Nanobody design against a Bacillaceae ECF sigma factor

An arginine on a target helix is the landmark of this site, meeting three binder residues from two different loops. The target is an RNA polymerase sigma-70 factor of the ECF subfamily, from Bacillaceae, and the binder is a nanobody.

Target sequence: MNERQGGNIPSNKANLIEWLLNEYGTEIKRLAFLYVKDQSLTEDILQEVFISCYKNIDSFRDESSYKTWLIRITINKCKDSLKRWSFRNLVYRGEIDLVYDLNSPEKQTVSEAEGQLLMKEVLDLPLKFREVIILFYYQDMTIDEISKLLEINQNTVKSRLHRARTKLKGGLVRRGFNG

Starting nanobody: EVQLVESGGGLVQPGGSLRLSCAASGFFFLLYYMSWVRQAPGKGLEWIGRIDYTGTTYYNPSLKSLVTISRDNSKNTLYLQMNSLRAEDTATYYCARDDDDYSSGGPGGLVGLGYWGQGTTVTVSS

Modelled complex:
């Protein structure tokens, strides 16, 4: 099956899904963890994402990249998972360094310990602020792309990013960072 | 420790161009607005402009046509591109971190610049 002409993208369904997992699996796993803050839930969500991909790959339209499509599926699964959880006192307790990824914007000039504290501050954000930080800084999405993905207007994205940045800076100062 | 290190200064002929760099470390660069400031010999400080976390720039109106500020968050680096340089642009150029709260301010100025580099000197001379 030749669903795409361009490069080495596999032509059959099973091989395409395996290729997507190898290409994007780590990034999708990190995205899910940043949303749900639980290692076990993250693994369940990753499985659900790729099952959903398998079921729906034949209806994939060329209007977006596979990456954007996977991000949308992942966010939807994360939100569904959070709706199913009536959780109390959920705190991130997973391995921060397992989800500390190559897309982290601060790892070049700060210690690993400082990067983990930034990640902890991100995880402490309320979801509506947390998700815009994730999409903007970790997924390198523009404000316009975030607006379309989350179905909120650009001014709301800007406002949430501003407030999220303020909360992050305040948390880091409280911990003695930002010099 | 917060560190800002400017580079790229030197001697340039009138009409020439120069790009200055500012390497940032010891803080989360991507969270902060950044500014460029200059000081001509024997003169006061002159704010050149600032750039926010999205890349949106705000310039001193008297300098807007002469400069372009940009940033590369992946390299923790701030840039100042200067074109059509004149003798009056001879100055020490400073990189500064803007500690102002977004909610408290409009376009930047010298207020709220909490951390400064040591500066890099630009001399425009034939």
């Amino acid at each position: 099956m030749n669903e795409r002409q361009g490069g080495n993208i596999p032509s059959n369904k099973a091989n395409l899904i395996e290729w997507l997992l190898n290409e994007y699996g780590t990034e999708i796993k990190r995205l899910a963890f940043l949303y749900v803050k639980d290692q076990s839930l993250t693994e369940d969500i990753l499985q659900e994402v790729f099952i959903s991909c398998y079921k729906n790959i034949d209806s994939f339209r060329d209007e977006s990249s596979y990456k954007t499509w996977l991000i949308r599926i992942t966010i939807n699964k994360c939100k569904d998972s959070l709706k199913r959880w009536s959780f109390r006192n959920l705190v991130y307790r997973g391995e921060i360094d397992l989800v500390y990824d190559l897309n982290s914007p601060e790892k070049q000039t700060v210690s690993e310990a400082e990067g983990q504290l930034l990640m902890k501050e991100v995880l402490d954000l309320p979801l509506k602020f947390r998700e815009v930080i994730i999409l903007f800084y970790y997924q390198d999405m523009t404000i316009d792309e975030i607006s379309k993905l989350l179905e909120i207007n650009q001014n709301t994205v800007k406002s949430r990013l501003h407030r999220a940045r303020t909360k992050l800076k305040g948390g880091l100062v409280r911990r003695g960072f930002n010099g | 420790e917060v560190q800002l290190v400017e580079s790229g200064g030197g001697l340039v002929q009138p009409g020439g161009s120069l790009r200055l760099s500012c390497a940032a470390s010891g803080f989360f660069f991507l969270l902060y607005y950044m500014s460029w400031v200059r000081q001509a010999p024997g003169k006061g400080l002159e704010w050149i402009g600032r750039i926010d976390y999205t890349g949106t720039t705000y310039y001193n109106p008297s300098l807007k046509s002469l400069v372009t500020i940009s940033r590369d968050n992946s390299k923790n680096t701030l840039y100042l591109q200067m074109n059509s340089l004149r003798a009056e642009d001879t100055a020490t150029y400073y990189c500064a971190r803007d500690d102002d709260d977004y909610s408290s301010g409009g376009p930047g100025g010298l207020v709220g610049l909490g951390y400064w580099g040591q500066g890099t000197t630009v001399t425009v001379s034939s």

Numbering runs sequentially along each chain and follows no antibody scheme. The arginine is target R165, and the binder approaches it through CDR1 and CDR2. Every structure here, and every verdict on whether a swap strengthens, weakens or maintains binding, comes from computation rather than measurement. Each design is built on the current lead, initially the starting nanobody, and compared with it.

The first design is Y53->E/R97->L. Binder Y53, in CDR2, lies against target F136, L161 and R165, while R97, in CDR3, hydrogen-bonds to the backbone of target N178. The pair is predicted to destabilize the complex, and no reliable pose emerges. Losing either the aromatic ring or the hydrogen-bonding side chain could be responsible.

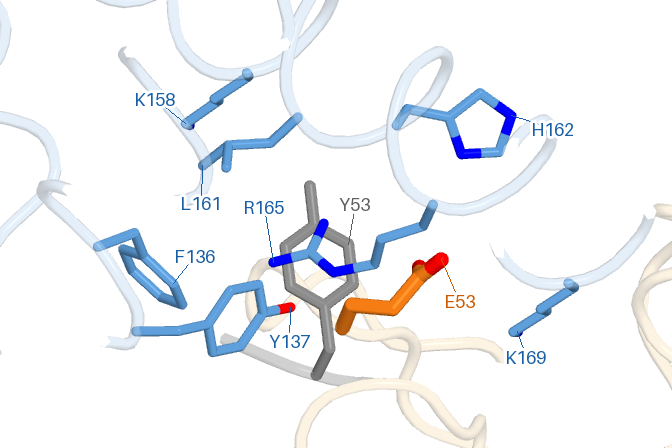
Y53->E near target F136, L161 and R165, with the old side chain gray, the new one orange and target residues blue. Here and below, any dashes link polar atoms that lie close in one sampled model; a bond that most other predictions lack is treated as absent in the text.

L30->P changes a CDR1 leucine that touches target Y137 and hydrogen-bonds to it through the backbone. The prediction is a less stable complex, with no dependable placement. Proline restricts the backbone and lacks an amide hydrogen, so it may distort the loop.

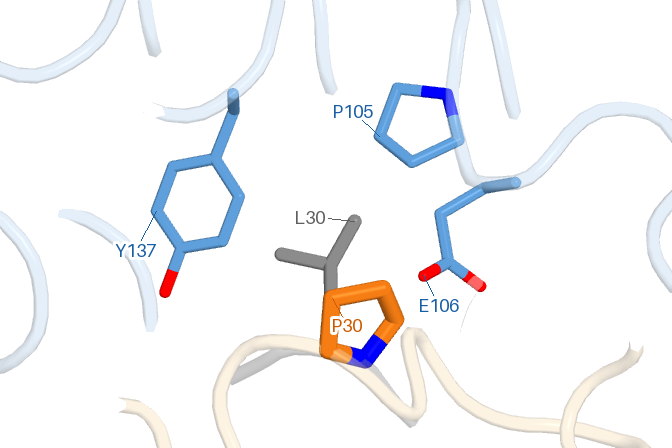
L30->P laid onto the earlier pose, near target P105, E106 and Y137.

L31->D/Y32->N alters CDR1 neighbors. Binder L31 rests on target L168 and K169 and makes a backbone hydrogen bond to R165; binder Y32 also meets K169. These swaps are predicted to destabilize the complex. The pose is uncertain, but short polar groups probably cover leucine and the lysine stem poorly.

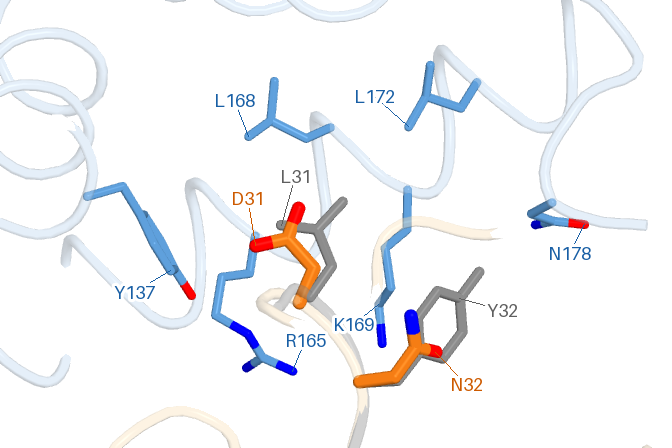
L31->D/Y32->N laid onto the earlier pose, near target R165, L168 and K169.

Y32->K/Y53->P replaces the binder tyrosines lying on target K169 and on the F136, L161 and R165 patch, respectively. Predicted stability falls, and the binder has no convincing position. Charge repulsion between lysines is one possible cause, and the loss of either ring is another.

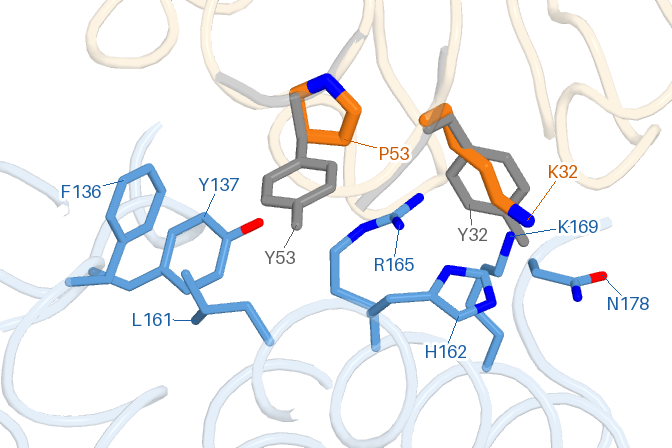
Y32->K/Y53->P laid onto the earlier pose, near target F136, R165 and K169.

In G26->T/L30->F, the old CDR1 glycine only grazes target T109, and the leucine sits on target Y137. This design is predicted to stabilize the complex and becomes the current lead. Binder T26 makes backbone hydrogen bonds with target T109 and N178, F30 keeps the Y137 contacts while reaching target E106 and L118, and binder V2 now touches N178. Better loop anchoring and fuller packing may both contribute.

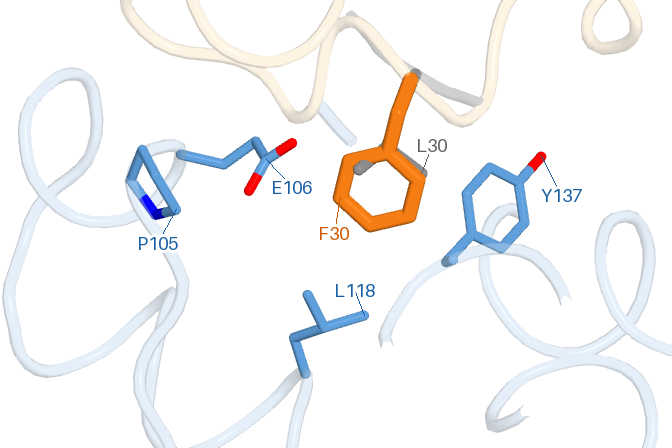
L30->F among target P105, E106, L118 and Y137.

T26->N/F30->Y revisits both positions, the threonine bonded to target T109 and N178 and the ring against target E106, L118 and Y137. It is predicted to destabilize the complex strongly, leaving no trustworthy pose. The added hydroxyl may be costly to bury, or asparagine may favor another loop shape.

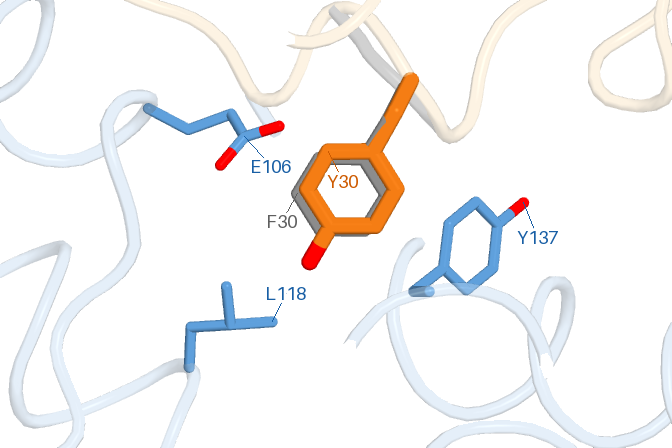
F30->Y laid onto the earlier pose, near target E106, L118 and Y137.

L31->Q/Y33->E exchanges the leucine on target L168 and K169 and a CDR1 tyrosine that leans on target R165. A large loss of stability is predicted. Glutamate might seem a natural partner for arginine, but no reliable pose supports that pairing, and glutamine plausibly weakens the nonpolar contact at position 31.

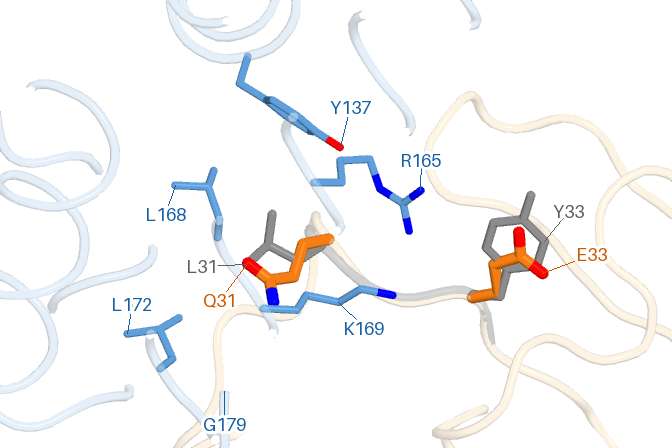
L31->Q/Y33->E laid onto the earlier pose, near target R165, L168 and K169.

L31->F/D101->G changes the same leucine along with a CDR3 aspartate that, in the current lead, touches target H162 and forms salt bridges with R165 and K169. The complex is predicted to be much less stable, and its geometry is unresolved. Glycine cannot make those salt bridges and phenylalanine may crowd the leucine's space, but the two effects cannot be separated.

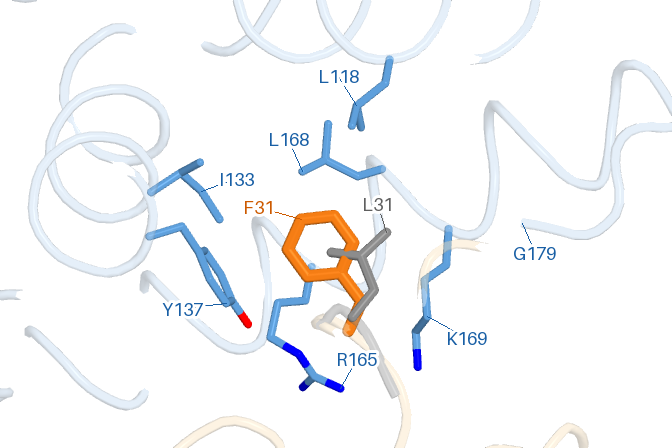
L31->F laid onto the earlier pose, near target Y137, L168 and K169.

Y33->N/Y53->E replaces two binder tyrosines that contact target R165, the latter also covering F136 and L161. Together the swaps are predicted to destabilize the complex greatly. No clear pose results, though lost aromatic packing in this region is a reasonable suspect.

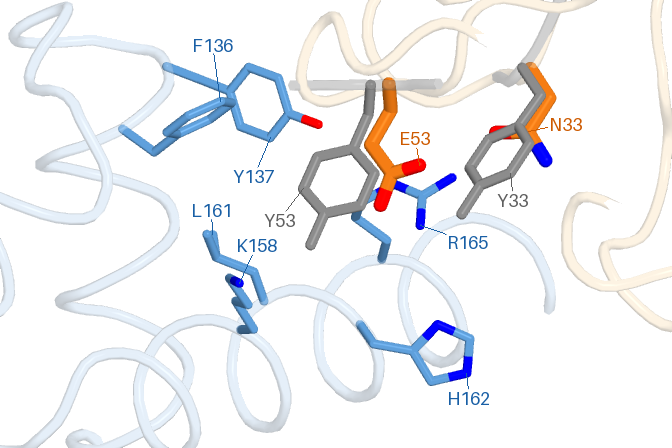
Y33->N/Y53->E laid onto the earlier pose, near target F136, L161 and R165.

F30->Y/Y33->W enlarges two aromatic residues, the first lying against target E106, L118 and Y137 and the second against R165. Predicted stability drops sharply, without a credible placement. Both designs containing Y30 fare badly, which casts suspicion on its hydroxyl, although neither tests it alone.

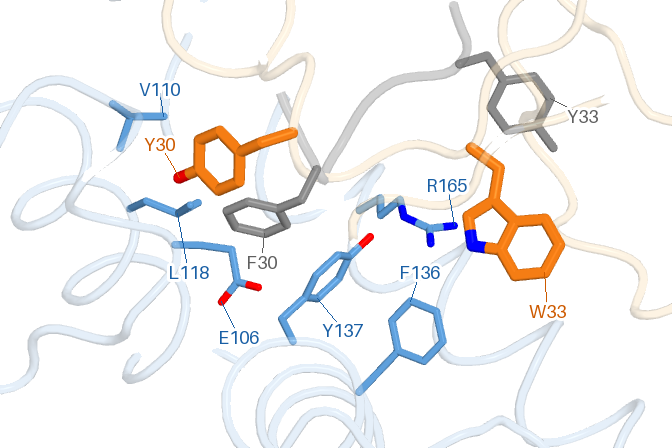
F30->Y/Y33->W near target E106, L118, Y137 and R165.

Y33->N, on its own, shortens the binder side chain that leans on target R165. The swap is predicted to stabilize the complex and joins T26 and F30 in the current lead. N33 only brushes the arginine. Binder F28 gains target F177 and binder L31 gains a backbone hydrogen bond to target K169, while some contacts with target T109, N178 and G179 disappear. This mixed exchange does not clearly explain the gain. It does point to Y53->E as the damaging half of Y33->N/Y53->E.

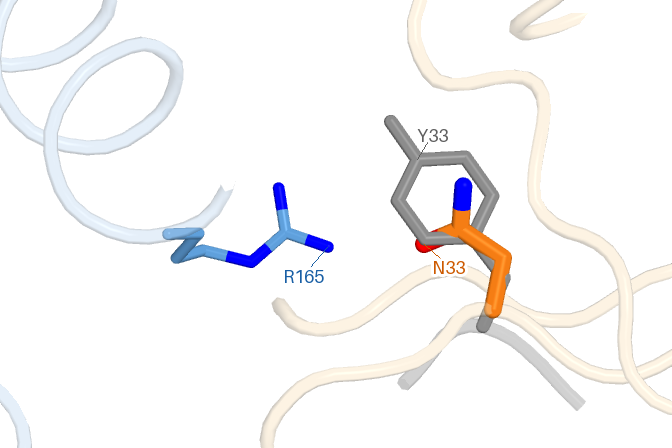
Y33->N beside target R165.

F27->R/Y53->Q alters a CDR1 ring resting on target N178 and the CDR2 ring over target F136, L161 and R165. The design is predicted to be strongly destabilizing and yields no reliable pose. Flexible polar side chains may be poor substitutes for these flat surfaces.

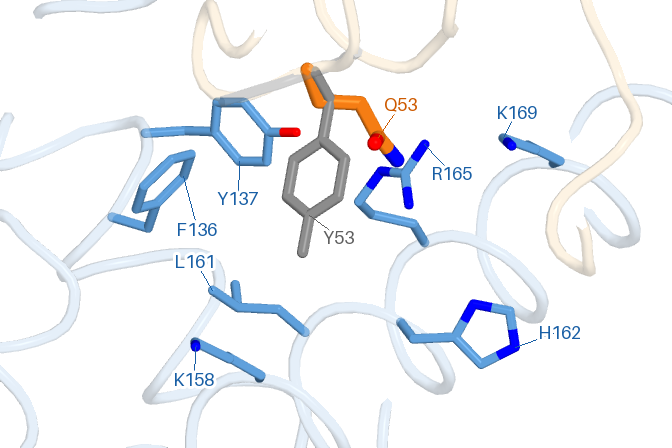
Y53->Q laid onto the earlier pose, near target F136, L161 and R165.

R97->Y replaces the binder arginine that hydrogen-bonds to the backbone of target N178. It is predicted to destabilize the complex. Y97 finds no lasting contact and the pose shifts, with binder D100 engaging target H162 and taking over the R165 salt bridge from binder D101. The arginine at 97 probably helps hold the nanobody's orientation.

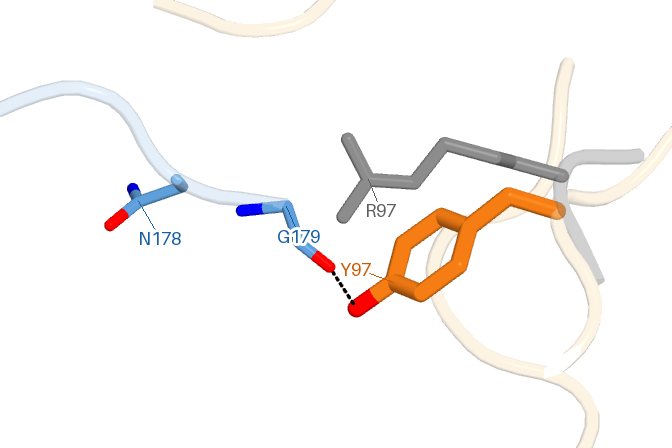
R97->Y near target N178 and G179.

F28->W/Y53->D changes the CDR1 phenylalanine nestled among target V110, E114, L118, L172 and F177, plus the tyrosine on target F136, L161 and R165. The predicted complex is far less stable, with no well-defined arrangement. Tryptophan may be too bulky, but every design lacking Y53 fares poorly, so that loss alone could suffice.

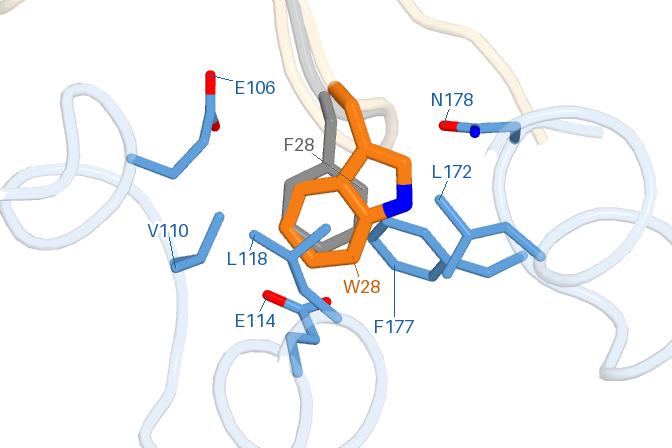
F28->W laid onto the earlier pose, near target V110, E114, L118 and L172.

In F30->M/D98->V, the old ring touches target P105, E106, L118 and Y137, whereas the CDR3 aspartate has no consistent target partner. The pair is predicted to stabilize the complex, and both swaps enter the current lead. M30 keeps P105 and Y137, and V98 makes no steady contact. Backbone hydrogen bonds form from binder T26 to target T109 and N178, and from binder F28 to target G179, while the F177 contact and the backbone bond to target K169 are lost. Flexible methionine may let CDR1 settle differently, or valine may act indirectly through CDR3.

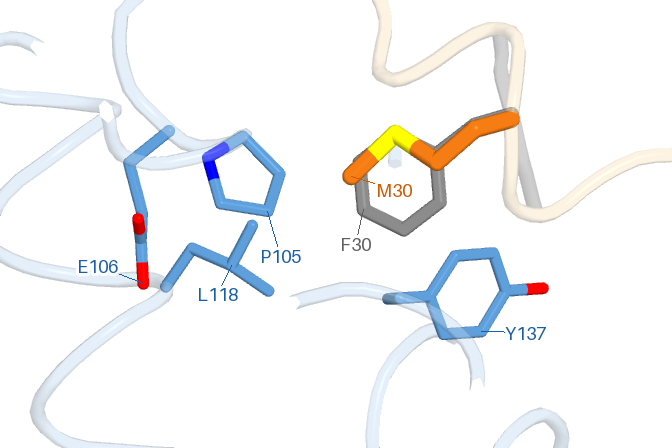
F30->M among target P105, E106, L118 and Y137.

F29->L/T57->P changes one residue each in CDR1 and CDR2, neither in regular contact with the target. A large destabilization is predicted. The new side chains also stay off the target, but the backbone bonds from binder T26 and F28 to target T109, N178 and G179 vanish, despite added contacts with target L118, K169 and F177. A change in loop shape seems likely.

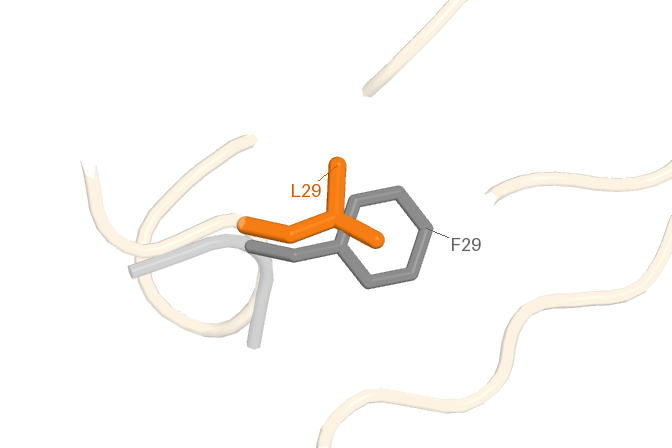
F29->L, with no target residue close enough to be drawn.

T26->G/M30->W replaces the threonine bonded to target T109 and N178 and the methionine on target P105 and Y137. It is predicted to destabilize the complex severely. G26 keeps the T109 bond but loses the one to N178, and W30 lies against target E106, L118 and Y137. Binder F27 slips off N178 and binder L31 off Y137, though other contacts appear. The large ring may displace its neighbors, or glycine may loosen the loop.

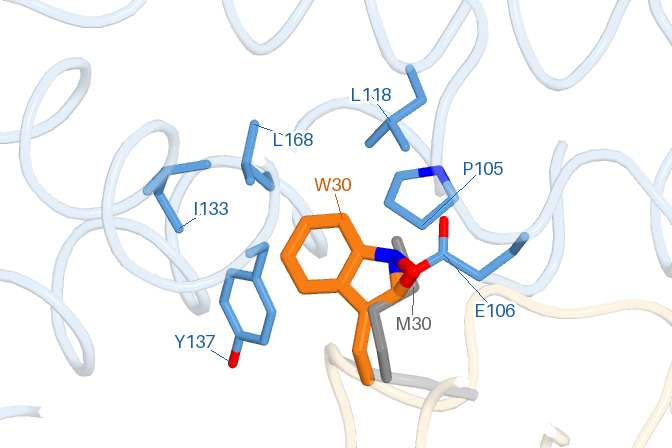
M30->W among target P105, E106, L118 and Y137.

The best design overall carries G26->T/L30->M/Y33->N/D98->V. It is predicted to form a far more stable complex than the starting nanobody, with moderate confidence in the modelled interface.

Final nanobody: EVQLVESGGGLVQPGGSLRLSCAASTFFFMLYNMSWVRQAPGKGLEWIGRIDYTGTTYYNPSLKSLVTISRDNSKNTLYLQMNSLRAEDTATYYCARVDDDYSSGGPGGLVGLGYWGQGTTVTVSS

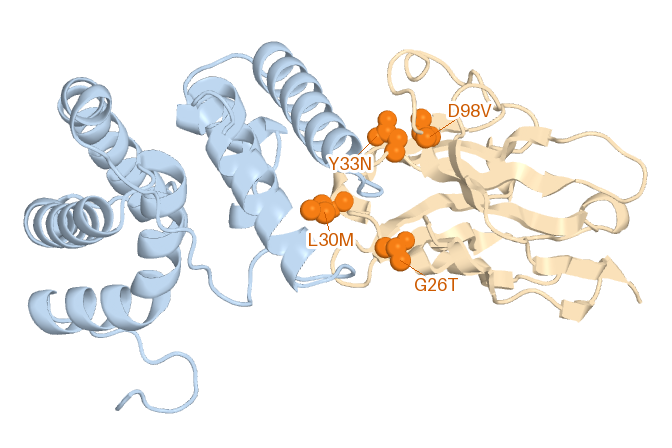
The whole final complex, with the target pale blue, the binder pale orange and side chains that differ from the start as orange spheres.

The predictions favor a binder that lays a largely nonpolar CDR1 across this target: F28 among target V110, L118 and L172, L31 against target Y137, L168 and K169, and methionine or phenylalanine at position 30 beside Y137. Threonine at 26 accompanies backbone hydrogen bonds to the target's loops. Around target R165, the favored arrangement is an aromatic Y53 and an acidic D101, while position 33 does better with a small asparagine than with tyrosine. Binder R97 is worth keeping for its bond to the target backbone at N178.

The clearest things to avoid are proline at 30, glutamate at 53 and tyrosine at 97. On the weaker evidence of paired swaps, the predictions also disfavor other replacements of Y53, polar residues at 31, tyrosine or tryptophan at 30, removal of D101, and changes that may reshape the loops from positions outside the interface.